The starting design is a 64-residue minibinder modelled against the S subunit of a restriction endonuclease from Mycoplasmopsis felis, possibly a single domain of that protein. All structures and outcomes described here are computed predictions, and none has been checked by experiment.

Target sequence: MNYELKDIQWGEYRIGDLFEKIKTNNIYKNVEPGDLPATTALLTNNQLGRYVNRKNATILKNVFSATANGTGRAFYQPFDFTVLQDSYAFKFKDKKINIKNIHPFIVCVLNTVYAKYDWGNKSGWEKVKMILLNYQQKIIK

Starting design: RARARLVIYETYDELPDGRVRVTVSAYLRDPDGREVLIRRASVDIPAADLPRPPEDSRREVELD

Here is the predicted structure of the unmutated complex.
């Protein structure tokens, strides 16, 4: 596919215009251990701070995750995982986007947005979704 | 087997109001070395909120 930037419409978008938070079952810190990777407020190990029981977990794959507490950071999760209450998951609203080709770019952009968040200015979805960015993508019909 | 690569540029522009425009650009680079822009985004932020010194960068990420 051959693109030129001039053929792509620029737009000013809020993060919440491009992405949507994924609804997940509540999984609390006292959950039983198991084999399902779970995101926490951890910045290492691609945010996967625990392994939990799959019972009642919302199992996600090929979506983004972020910290809700502590240092703000976003990640891409290519394998099965779930979220604990100090984190959340989100995805592009547009299902036609081939995320496999662009997730490193998206994470880079997101982490410019997330850089200002910390314990004193938490990175919950309700704050992040309001951030403006200028975004340009190839229009595919 | 030759594979396409994602090339990510990060650039910084100082704005008149003292904010910095951080621009992230993504290209697909084919095995012949041709780069085609596929995505670009920018965020305007106060310089104090930058996660690192505002130095332009380029990196490649292998796809598939």

The binder's third strand pairs with a target strand, forming backbone hydrogen bonds from Arg40 and Ser42 to target Gln136 and Asn134. The face of its sheet, including Leu6, Ile8, Val22, Val24 and Ala26, covers a largely nonpolar helical surface formed by target Pro104, Phe105, Cys108, Val109 and Thr112.

The first step, D44R on the third strand, ranks better than the start. Aspartate has no lasting contact with the target, whereas the longer arginine hydrogen-bonds to target Asn134. This extra reach may explain the gain, and the design becomes the running best.

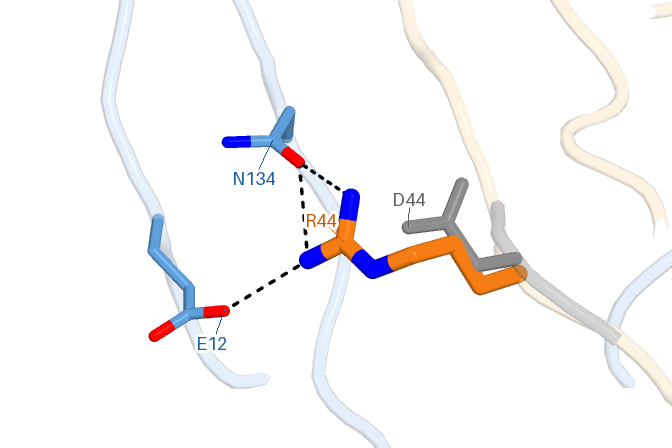
D44R near target Glu12 and Asn134, with the old side chain in gray, the new one in orange and target residues in blue. The close-ups each come from a single predicted structure, whose polar contacts are dashed; only those that persist from model to model count as bonds in the text.

Combining S25T, R39Y, R40P and D64E ranks worse. Thr25 meets target Leu5, and Glu64 is free of the target. Tyr39 stays against target Ile102 and Phe105 but lacks arginine's hydrogen bonds to Tyr135 and Gln137. Pro40 keeps a backbone bond to target Gln136, yet binder Ile38 loses its own to target Lys138. Proline, which has no amide hydrogen, may disturb the strand pairing, though its effect is not isolated.

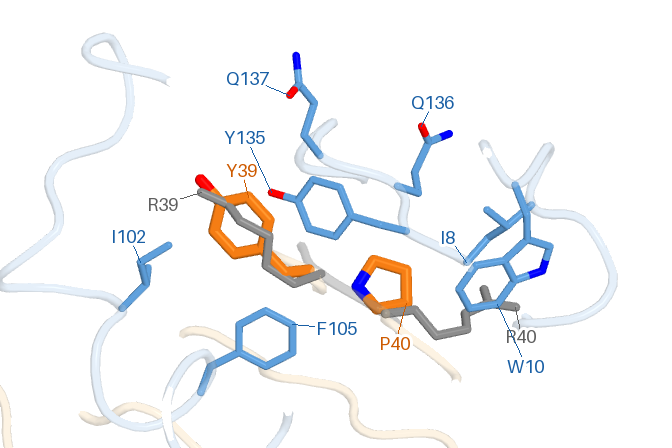
R39Y and R40P with target Ile8, Trp10, Ile102, Phe105, Tyr135, Gln136 and Gln137.

With A26F and R39Q the design ranks far worse, and no reliable binding arrangement emerges. Both original residues lie against target Phe105. Since a methyl group already reaches it from position 26, a phenyl ring may not fit, although Gln39 could also be responsible.

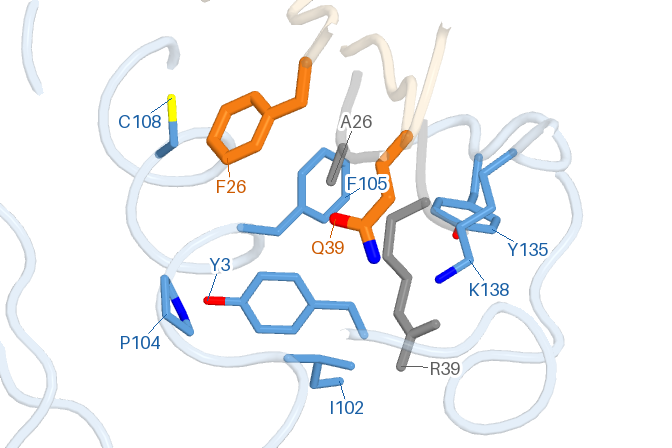
R39Q and A26F near target Ile102, Phe105 and Tyr135.

The set E10N, V22L, A26Y and V36F also ranks far worse, again leaving the binder's placement uncertain. Val22 originally rests on target Thr112, while Glu10 and Val36 are peripheral. The feature shared with the previous step is an aromatic ring at position 26, which strengthens the suspicion of crowding without proving it.

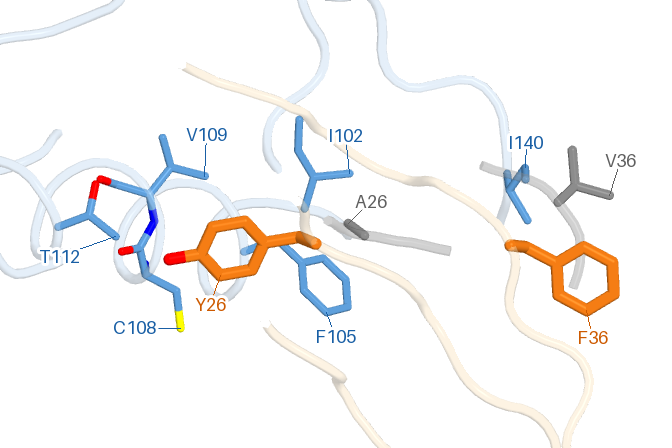
A26Y and V36F near target Phe105, Cys108 and Ile140.

D49Y with R59E ranks about the same. In its loop, Tyr49 adds target Ala115 to the existing Lys116 contact, but binder Pro51 loses Ala115, and position 59 gives up a marginal contact. The exchanges may cancel, and the running best stands.

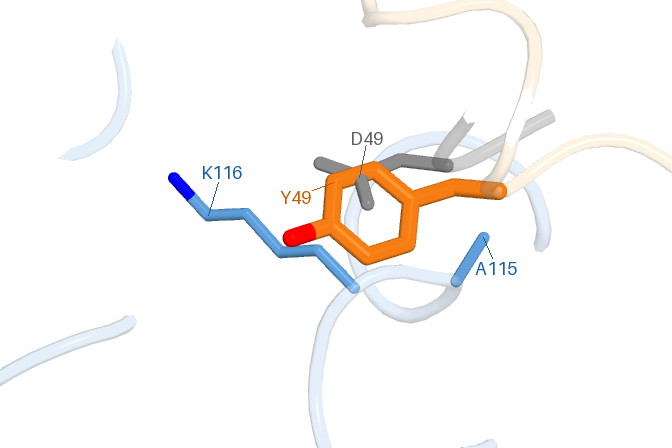
D49Y beside target Ala115 and Lys116.

Next, L37E and R39L together rank better and are carried forward. Leu39 retains arginine's contacts with target Ile102, Phe105 and Gln137 without its hydrogen bonds, while Glu37 only grazes target Lys138 and its neighbours. Leucine plausibly suits this partly nonpolar site by covering it without burying a charge, but the two substitutions cannot be separated here.

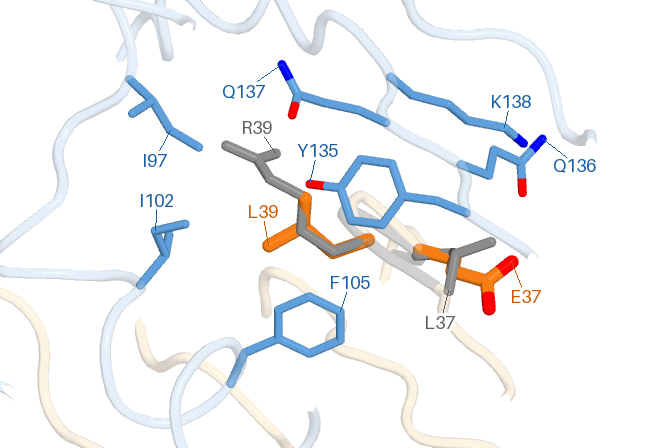
R39L and L37E with target Ile102, Phe105, Gln137 and Lys138.

On its own, I38V ranks worse. Valine preserves the backbone bond to target Lys138 and the contact with Ile140, but no longer reaches target Leu5. The missing carbon probably leaves this side of the paired strands less well filled.

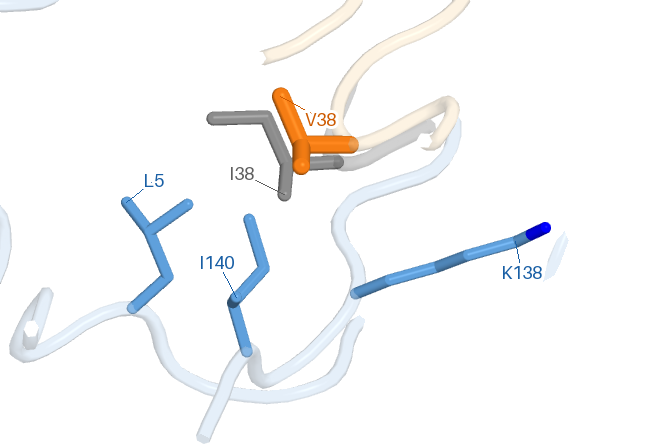
I38V with target Leu5, Lys138 and Ile140.

R19D and E37L leave the ranking essentially unchanged and are not kept. Position 19 stays clear of the target, and Leu37 is as marginal as the glutamate. Binder Val43 gains target Leu133 while Arg44 loses its hydrogen bond, suggesting that this bond is not indispensable.

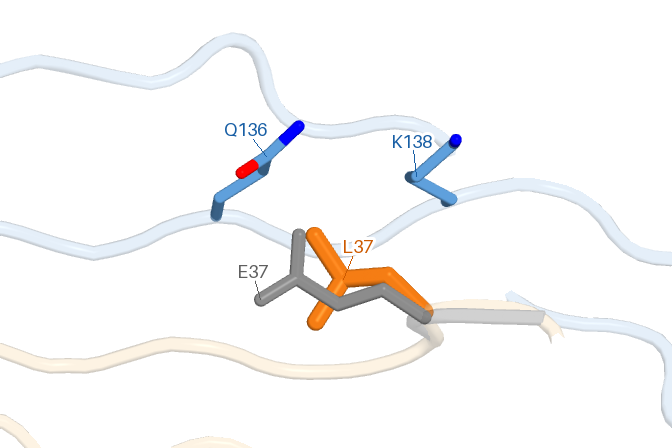
E37L beside target Gln136 and Lys138.

The pair I8V and V61Y ranks better, giving a new running best. On the first strand, Val8 keeps target Phe105 but releases Pro104, which binder Leu6 now touches along with target Ile102. On the fourth, Tyr61 takes over valine's contact with Pro104. Aromatic rings often stack well on proline, and the smaller Val8 may let the sheet settle, but neither is tested alone.

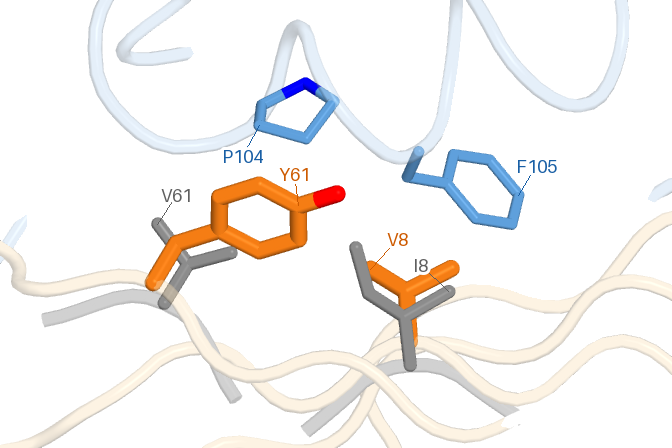
I8V and V61Y against target Pro104 and Phe105.

Introducing V22L, V24I, L28I and R44Y gives a design that ranks far worse. The enlarged residues 22 and 24 touch the same target helix residues as before. Ile28 trades target Ile140 for Met1, Tyr44 lacks arginine's hydrogen bond, and binder Ile38 and Pro51 each lose a contact. These modest changes do not readily explain so large a fall.

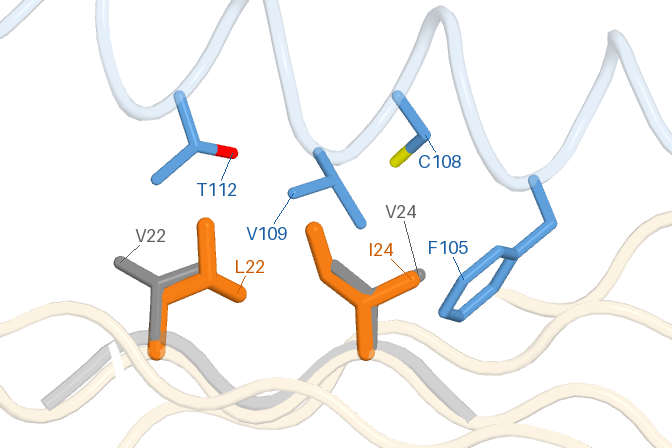
V24I and V22L over target Phe105, Cys108, Val109 and Thr112.

D17G, A26G, Y27S and E37L collectively rank better, and all are retained. Positions 17 and 27 remain away from the target, and Gly26 only skims target Phe105. Glu37, which in the running best forms a salt bridge with target Lys138, gives way to a leucine against target Ile97 and Ile139. Binder Val8 and Leu28 gain target Cys108 and Asn101, respectively, while Arg44 loses its hydrogen bond. Because E37L brought no gain earlier, its new contacts may depend on a shifted pose, perhaps allowed by the smaller residue 26.

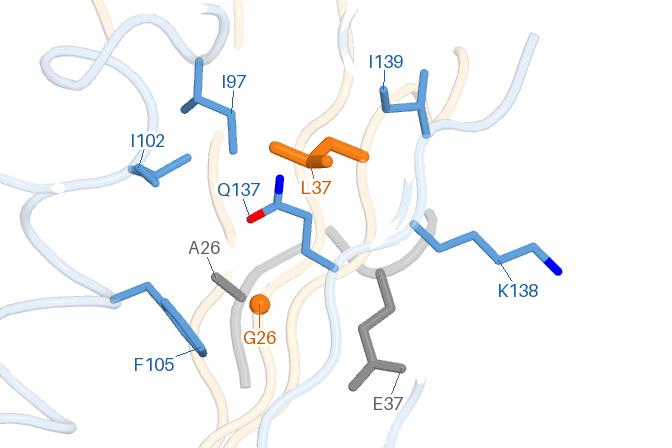
E37L and A26G near target Ile97, Phe105, Lys138 and Ile139, with the old binder laid onto the new pose.

The loop substitutions D49E and L63M rank level with the running best, which stays in place. Glu49 remains at the fringe of target Ala115 and Lys116. Met63 adds target Pro104 to the Asn101 contact, while binder Glu35 loses target Ile140, with no evident net benefit.

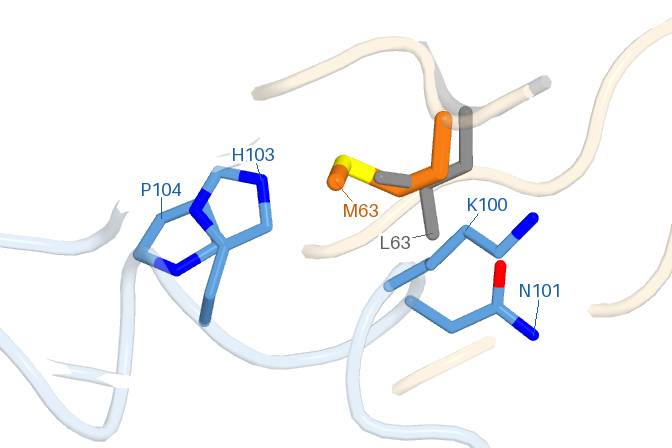
L63M near target Lys100, Asn101, His103 and Pro104.

Nor does the ranking move appreciably with V24W, L28I, E35M and L39I, which are set aside. Trp24 extends to target Thr112, but binder Val22 loses that contact and Val8 loses target Cys108, so the ring seems to replace its neighbours' contributions. Ile28 and Ile39 reproduce the leucines' contacts, and Met35 sits more loosely by target Ile140.

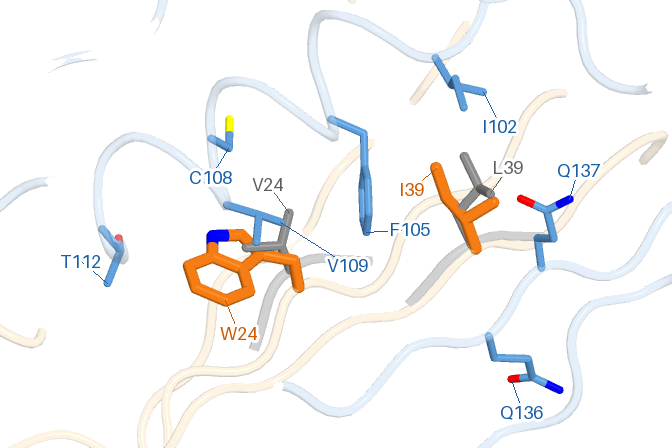
L39I and V24W with target Ile102, Phe105, Cys108, Thr112 and Gln137.

The single substitution L6Y ranks worse. Leucine spans target Ile102 and Pro104, whereas tyrosine lies against Ile102 and Phe105. Binder Val8, Leu28 and Glu35 each lose a contact, and although others form, the bulkier ring appears to nudge the sheet into a poorer fit.

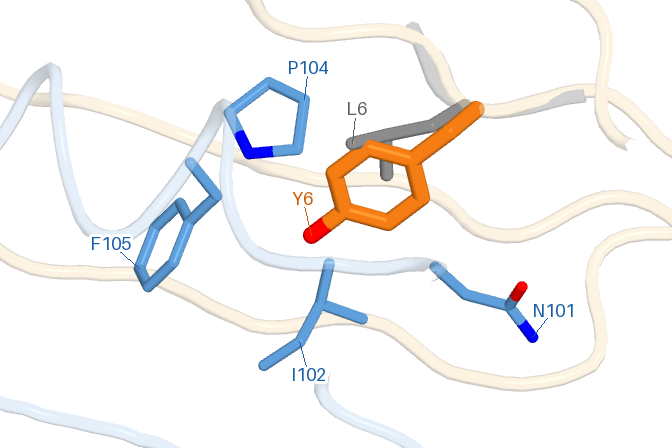
L6Y among target Asn101, Ile102, Pro104 and Phe105.

L39E with R44N likewise ranks worse. Glu39 keeps leucine's contacts and adds hydrogen bonds to target Tyr135 and Gln137, but these may not repay the cost of shielding a carboxylate from water beside Ile102 and Phe105. Asn44 loses arginine's slight contact with target Glu12 and may share the blame.

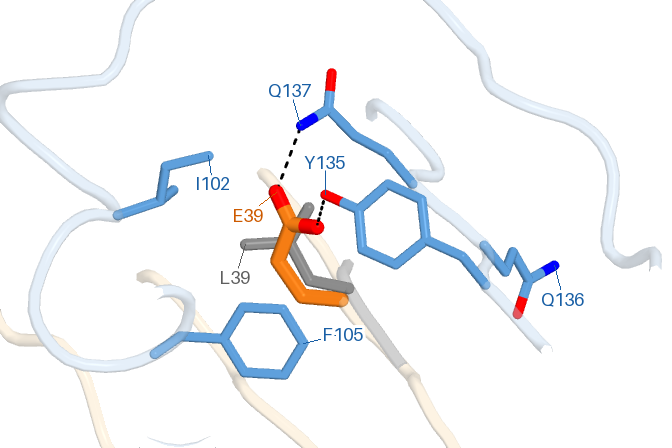
L39E with target Ile102, Phe105, Tyr135, Gln136 and Gln137.

For V24Y and S25L, the ranking is about the same, and neither is adopted. Tyr24 hydrogen-bonds to target Thr112 and the backbone of Cys108, while position 25 stays marginal. As with tryptophan at 24, binder Val8 loses target Cys108, which may offset the additions.

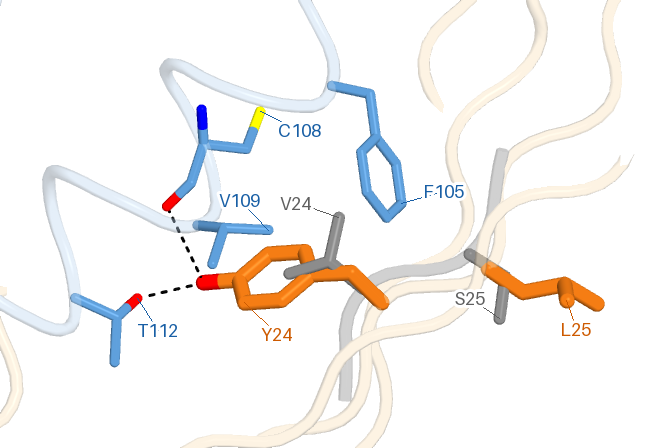
V24Y and S25L over target Phe105, Cys108, Val109 and Thr112.

The best design overall is thus the one from the step that introduced Gly26. It carries I8V, D17G, A26G, Y27S, R39L, D44R and V61Y, with position 37 back to leucine. It ranks far better than the start, and its interface is predicted with confidence.

Final design: RARARLVVYETYDELPGGRVRVTVSGSLRDPDGREVLILRASVRIPAADLPRPPEDSRREYELD

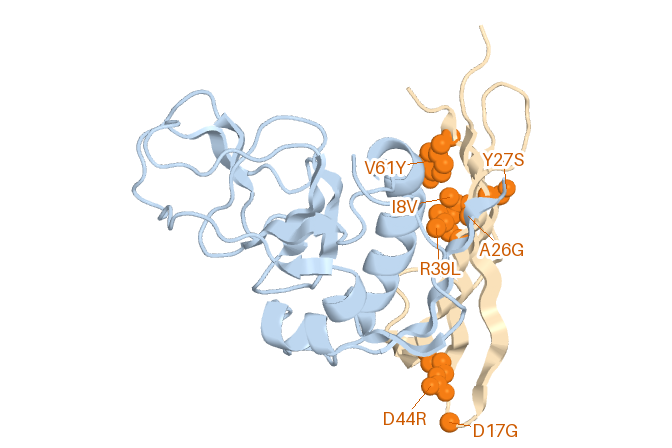
The final complex, with the target in pale blue, the binder in pale orange and side chains that differ from the start as orange spheres.

The predictions favor a binder that pairs a strand with the target and lays compact nonpolar side chains over the adjoining helix. Binder residues 36, 38, 40 and 42 supply backbone bonds to target Ile140, Lys138, Gln136 and Asn134, with isoleucine preferred to valine at 38 and proline suspect at 40. Leu6, Val8, Val22 and Val24 cover the target helix from Ile102 to Thr112, with Tyr61 on target Pro104 and Leu37 against target Ile97 and Ile139. Position 39 appears best served by leucine or isoleucine, position 26 by glycine or alanine, and position 44 by arginine rather than aspartate. Aromatic rings are tolerated at 24 without evident gain, whereas tyrosine at 6, and probably rings at 26 and glutamate at 39, are best avoided.